# Side-chain edits in a minibinder against ribosomal protein bL9

The target is the bacterial large ribosomal subunit protein bL9.

Target sequence: MNVILTQDVYKLGSLGDEVNVKPGYARNFLIPQGKAVPMTRGNQKMVEHHRAILAKKRALAIDESKALEAKLEALELLFKVKAGESGKLFGSVTLKQIADEVHAQGIEVDRRLFALAAPIKSLGTHLVTVKLHTEVYAELKIKVAAEEIIKDAKAKALEAGLDYEEEPEAPKAKPRREETPEEEA

Starting binder sequence: SGEEYAKRYEEAKLAFLFFRNKFTRQYRRYLRRYRGDRRAQRAYRRWYERQMRKFRRQFRRFLRQ

The two are predicted to dock like this:
Amino acid sequence: MNVILTQDVYKLGSLGDEVNVKPGYARNFLIPQGKAVPMTRGNQKMVEHHRAILAKKRALAIDESKALEAKLEALELLFKVKAGESGKLFGSVTLKQIADEVHAQGIEVDRRLFALAAPIKSLGTHLVTVKLHTEVYAELKIKVAAEEIIKDAKAKALEAGLDYEEEPEAPKAKPRREETPEEEA
Amino acid sequence: SGEEYAKRYEEAKLAFLFFRNKFTRQYRRYLRRYRGDRRAQRAYRRWYERQMRKFRRQFRRFLRQ
């Protein structure tokens, strides 16, 4: 007997799957409990529509995750550390610091999605994997540089006659609300 | 020399990353704080875009001798 699952069923299939089962199992368990519907000519159109909806939902979730992947891969975060005479670092870059900076750059990603087993304790460029979806993950670039080197680079840029406008004076617009956690996609 | 160019590139990149990340944070914070005030957001966005253009020009200029 062919039936369409209306929810995930352990060891049988996922919501929307067409499965062939013993008629007794369908009539006495799956159908009465609302876990499946019989495959009929009328149900075939409904099942095809339902499968199409689920496929669209999955594709949209993947597209959203890929959009987030693109934002993360366009970043290169810079962290400063103190370095000793031997080149050994005093301090490290922690997962919390990375997640906080990603958020500060306007990208909302749950800290638990970052794959960093231990704080970063060396200079240079590092890659941190972010699992955004089962099929989608991003490589986030982290640049760790000595504090003194960053200070020198900033000073040289400014001394070379960096041609930029001053930051605007205090915003003229009156604040009406606090920050929101959501940002547009 | 190639060694001198690599040093200049690294210094320019560090300065660029520092300022870009700083201005992006300020821009995102401003957008959140003034959500619903489109005039203020557009004005700050124009300032942010000008700063980014200036730093990109500066980065290219630093790479030339």
């Amino acid at each position: 007997m062919n039936v369409i699952l209306t929810q995930d069923v352990y060891k049988l299939g996922s919501l929307g799957d067409e499965v062939n089962v013993k008629p007794g199992y369908a009539r006495n368990f799956l159908i009465p409990q609302g876990k499946a519907v019989p495959m009929t000519r009328g149900n075939q159109k409904m099942v095809e529509h339902h499968r199409a909806i689920l496929a669209k939902k999955r594709a949209l979730a993947i597209d959203e995750s890929k959009a987030l992947e693109a934002k993360l891969e366009a970043l290169e975060l810079l962290f400063k550390v103190k370095a000793g005479e031997s080149g050994k670092l005093f301090g490290s870059v922690t997962l919390k610091q990375i997640a906080d900076e990603v958020h500060a750059q306007g990208i909302e990603v749950d800290r638990r999605l970052f794959a960093l087993a231990a704080p970063i304790k060396s200079l240079g460029t590092h890659l941190v994997t972010v699992k955004l979806h089962t099929e989608v993950y991003a490589e986030l670039k982290i640049k760790v540089a000595a504090e003194e080197i960053i200070k020198d680079a900033k000073a040289k840029a400014l001394e070379a006659g960096l041609d930029y406008e001053e930051e605007p004076e205090a915003p003229k617009a009156k604040p009406r609300r606090e920050e929101t956690p959501e940002e547009e996609a | 020399s190639g060694e001198e160019y690599a040093k200049r590139y690294e210094e320019a990149k560090l300065a660029f990353l520092f300022f870009r990340n700083k201005f992006t944070r300020q821009y995102r914070r401003y957008l959140r704080r003034y959500r619903g005030d489109r005039r203020a957001q557009r004005a700050y966005r124009r300032w942010y875009e000008r700063q980014m253009r200036k730093f990109r020009r500066q980065f290219r200029r630093f790479l030339r001798q």

All structures and binding changes described here are computational predictions, not experimental observations.

## Round 1: Q26R

Gln26, in the binder's first helix, only grazes target Glu167. With arginine in its place, predicted affinity falls, and the starting design remains the best so far. Arg26 forms a salt bridge with Glu167 and binder Leu14 reaches target Ala145, but binder Tyr30 leaves target Pro171. A new charge pair may not repay shifts elsewhere.

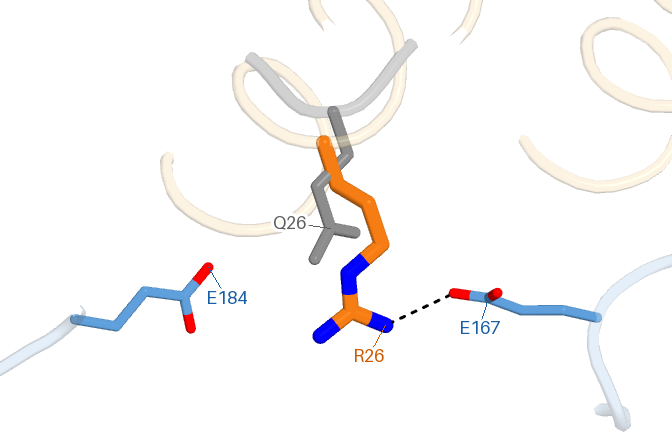
Q26R near target Glu167 and Glu184, with the old side chain gray, the new one orange and target residues blue. Here and below, any dashes link polar atoms that lie close in one sampled model; a bond that most other predictions lack is treated as absent in the text.

## Round 2: N21F/K54R

Binder Asn21, in the first helix, hydrogen-bonds to the backbone of target Glu76. It also rests against target Gln105 and bonds to it through its own backbone. Binder Lys54, in the second helix, lies against target Asp163.

The pair is predicted to be severely damaging and is dropped. The variant cannot be placed reliably on the target. Phenylalanine's bulk and lack of hydrogen-bonding groups are plausible causes, but neither edit is tested alone.

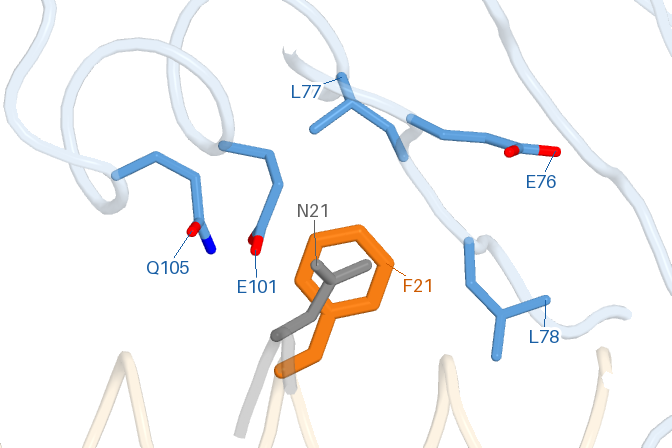
N21F with target Glu76, Leu77, Leu78, Glu101 and Gln105.

## Round 3: R25L

Arg25, in the binder's first helix, forms a salt bridge with target Glu101 and touches target Ala104. Leucine here is predicted to destabilize the complex, so arginine stays. The new binding geometry is uncertain, but a shorter, uncharged side chain cannot keep the salt bridge, which probably contributes.

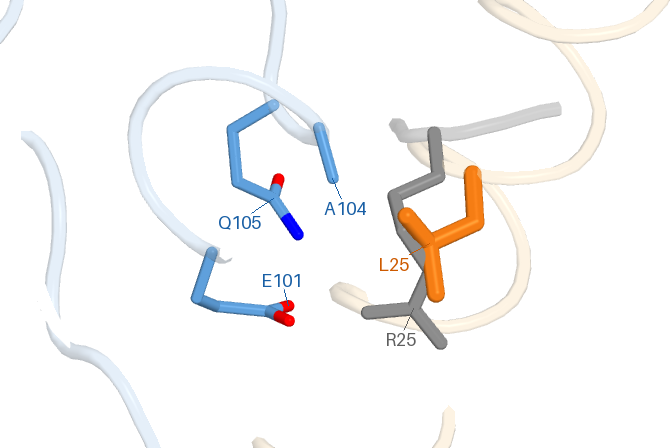
R25L with target Glu101, Ala104 and Gln105.

## Round 4: L17F

Binder Leu17, in the first helix, sits against target Glu76 and the strand residue Leu78. Predicted affinity decreases sharply with phenylalanine, and the edit is discarded. No dependable arrangement of the complex emerges. Both residues are hydrophobic, so the likely difficulty is fitting a larger, rigid ring against the strand.

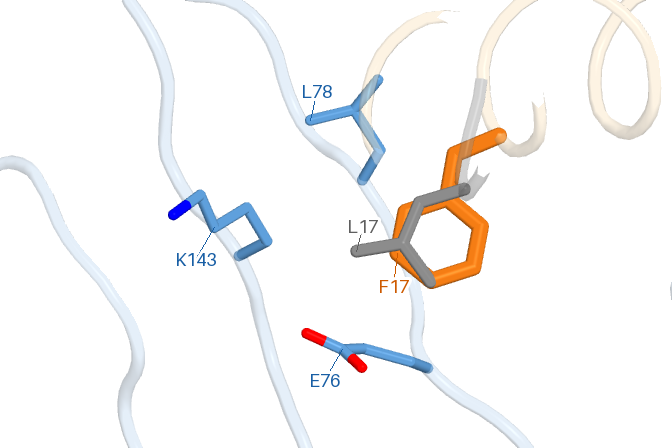
L17F with target Glu76, Leu78 and Lys143.

## Round 5: L14R

One helical turn earlier, binder Leu14 contacts target Lys143 in a strand and Ala153 in a helix. Arginine is predicted to be very harmful, and leucine is retained. Where this variant would sit is unclear. The edit presumably spoils nonpolar packing while bringing a positive charge close to Lys143.

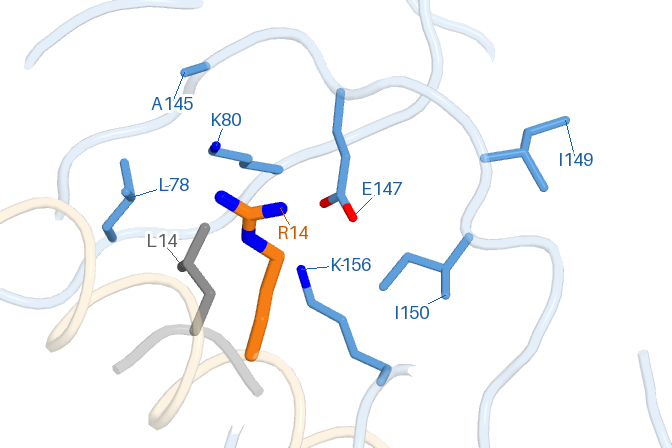
L14R with target residues including Ala145, Ile149, Ile150 and Lys156.

## Round 6: F19L

Phe19, in the binder's first helix, makes only glancing contact with target Leu158 and Leu162. Predicted affinity falls with leucine, which is not kept. Leu19 has no persistent target partner, and binder Tyr34 trades target Pro175 for Ala170. The larger ring may fill space or support the binder's fold in ways its sparse contacts do not reveal.

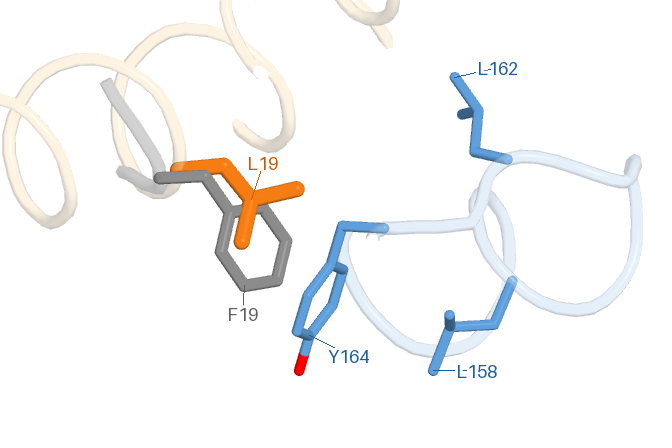
F19L with target Leu158, Leu162 and Tyr164.

## Round 7: Q51E/K54D

In the binder's second helix, Gln51 leans on target Tyr164 and hydrogen-bonds to the backbone of target Glu165, while Lys54 touches target Asp163. Together the edits are predicted to destabilize the complex greatly, and neither is carried forward.

The variant has no trustworthy placement. This target loop is rich in aspartate and glutamate, so two added carboxylates probably meet repulsion, although their separate effects are unknown.

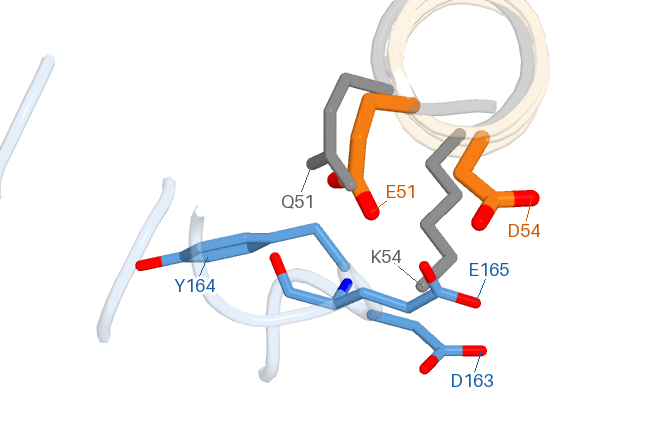
Q51E/K54D laid onto the earlier design's pose, with target Asp163, Tyr164 and Glu165.

## Round 8: E11W

Binder Glu11, in the first helix, lies against target Lys156 and forms a salt bridge with it. Tryptophan is predicted to be tolerated, with no clear gain, so the starting design stays. Trp11 covers Ala153, Lys156 and Ala157 on the target helix, while binder Tyr34 loses target Pro175. The added packing may roughly offset the lost interactions.

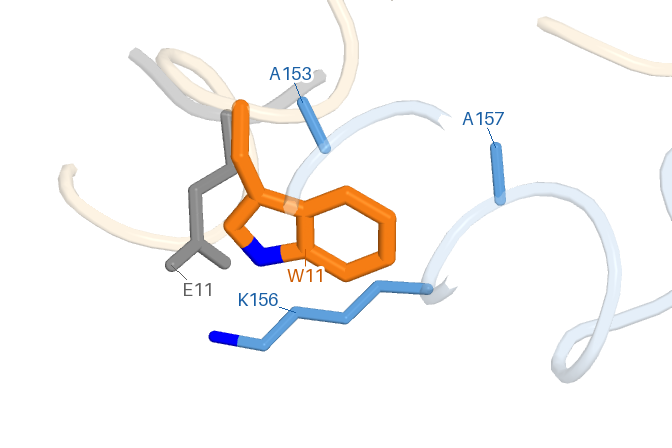
E11W with target Ala153, Lys156 and Ala157.

## Round 9: F19N

Binder Phe19, which brushes target Leu158 and Leu162, now becomes a small polar residue. Predicted affinity decreases, and phenylalanine remains. The modelled complex is too uncertain to assign contacts. Since leucine also falls short, this position seems to need size or aromatic shape beyond simple hydrophobicity.

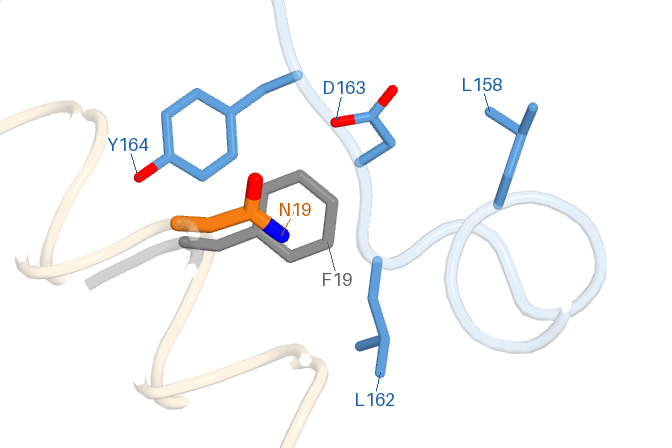
F19N with target Leu158, Leu162, Asp163 and Tyr164.

## Round 10: E11I

Isoleucine replaces binder Glu11, the salt-bridge partner of target Lys156. Predicted affinity rises, and this variant becomes the best design so far.

Ile11 nestles against target Ala153 and Lys156, although binder Tyr30 loses target Pro171. Alanine's methyl group and lysine's hydrocarbon stem offer a nonpolar surface. Tryptophan reaches the same surface without a predicted gain, which suggests that a compact fit matters more than coverage.

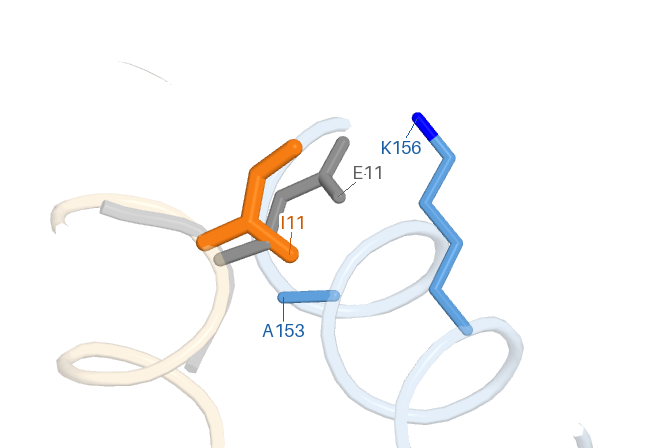
E11I with target Ala153 and Lys156.

## Round 11: R28Y

Binder Arg28, further along the first helix, touches Gly106 in a target loop. Tyrosine is predicted to be advantageous and joins E11I in the best design so far. Tyr28 spans target Gln105 and Gly106, while binder Leu17 gives up a contact with target Lys143. Glycine leaves its backbone accessible, which probably suits a flat ring.

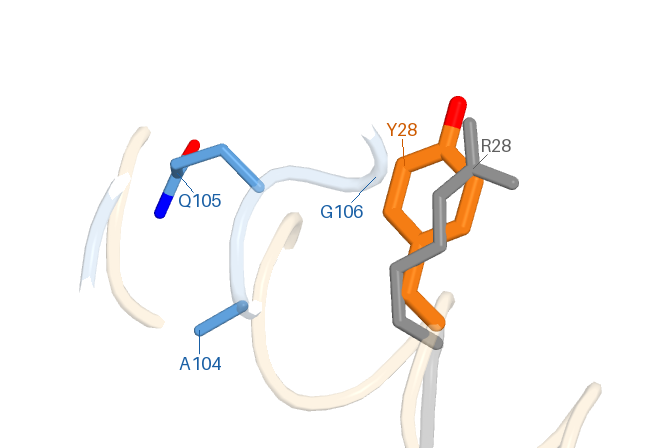
R28Y with target Ala104, Gln105 and Gly106.

## Round 12: N21Q

This edit lengthens binder Asn21, which hydrogen-bonds to target Gln105 and the Glu76 backbone, by one methylene group. Predicted affinity is essentially unchanged, and asparagine stays.

Gln21 contacts target Leu77 and Glu101, hydrogen-bonds to Glu101 and the Leu78 backbone, and keeps its backbone bond to Gln105. Binder Arg20 takes over the bond to the Glu76 backbone, and binder Leu17 regains target Lys143, but binder Gln58 loses its bond to the backbone of target Asp163. The two polar networks appear about equivalent.

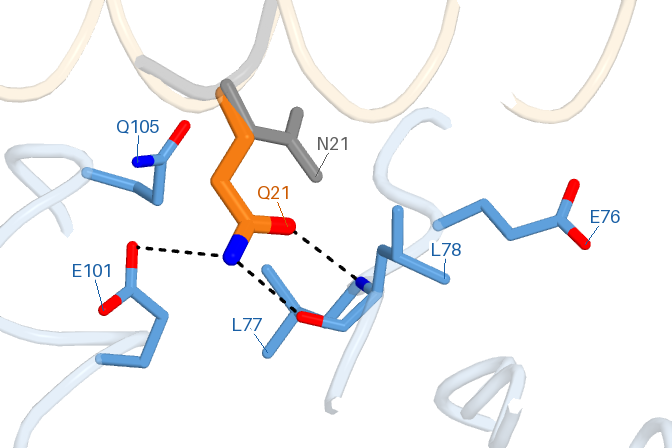
N21Q with target Glu76, Leu77, Leu78, Glu101 and Gln105.

## Round 13: K54I

In the best design so far, binder Lys54 both touches target Asp163 and forms a salt bridge with it. Isoleucine is predicted to be harmless but brings no benefit, and it is not adopted. Ile54 hardly reaches Asp163, so the salt bridge seems to contribute little. Losing lysine alone is therefore unlikely to explain round 2 or round 7.

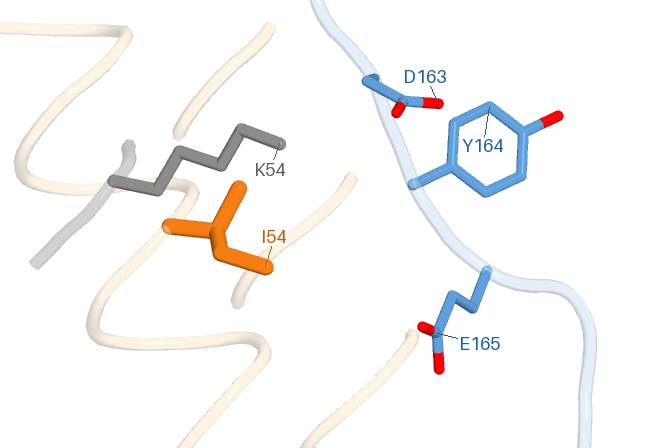
K54I with target Asp163, Tyr164 and Glu165.

## Round 14: L17I

Binder Leu17, resting on target Glu76 and Leu78, is exchanged for its isomer. Predicted affinity holds about level, so leucine is kept. Ile17 touches the same two residues. Read alongside L17F, this suggests that the site accepts different branching more readily than extra bulk.

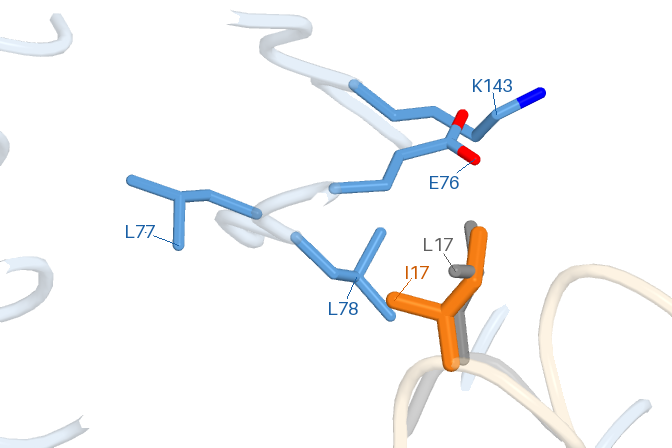
L17I with target Glu76, Leu77, Leu78 and Lys143.

## Round 15: R39Y/Q58R

Both positions lie in the binder's second helix. Arg39 has no lasting target contact, while Gln58 touches target Leu162 and hydrogen-bonds to the backbone of target Asp163. Predicted affinity increases, and both edits are kept.

Tyr39 just skims target Lys172, and Arg58 lies against target Tyr164. Binder Leu14, Leu17 and Phe19 gain contacts with target Ile149, Lys143 and Ala157, respectively. Binder Phe23 leaves Tyr164, and binder Lys54 loses its salt bridge to Asp163. Arginine may suit an aromatic neighbor in an acidic loop, but the credit cannot be assigned to either edit alone.

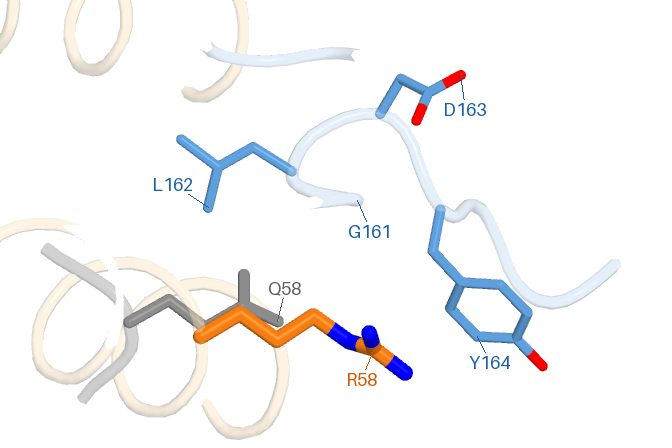
Q58R with target Gly161, Leu162, Asp163 and Tyr164.

## The final design

The best design overall carries E11I/R28Y/R39Y/Q58R. Its predicted affinity is far above that of the start, and its interface is modelled with confidence.

Final binder sequence: SGEEYAKRYEIAKLAFLFFRNKFTRQYYRYLRRYRGDRYAQRAYRRWYERQMRKFRRRFRRFLRQ

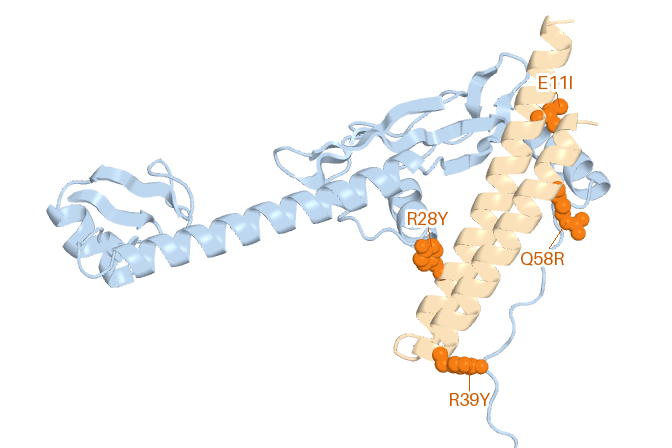
The whole final complex, with the target pale blue, the binder pale orange and side chains that differ from the start as orange spheres.

## What this target wants from a binder

Along the binder's first helix, the predictions favor medium-sized aliphatic side chains: isoleucine at 11 against target Ala153, leucine at 14 against target Lys143, Ala145 and Ile149, and leucine or isoleucine at 17 against target Glu76 and Leu78. They prefer phenylalanine at 19 and accept either asparagine or glutamine at 21. Further along, they favor arginine at 25 to pair with target Glu101, and tyrosine at 28 over target Gln105 and Gly106.

The binder's second helix follows the target's acidic loop. In the model, binder Phe55, Phe59 and Phe62 gather around target Leu162, while binder Trp47 and Gln51 hydrogen-bond to the loop's backbone. Binder Tyr39 and Arg58 are favored as a pair, and the positive charge at 54 appears dispensable.

The predictions argue against arginine at binder positions 14 and 26, phenylalanine at 17, smaller residues at 19 and leucine at 25. They also strongly disfavor N21F/K54R, and acidic residues placed together at 51 and 54 opposite an already negative loop.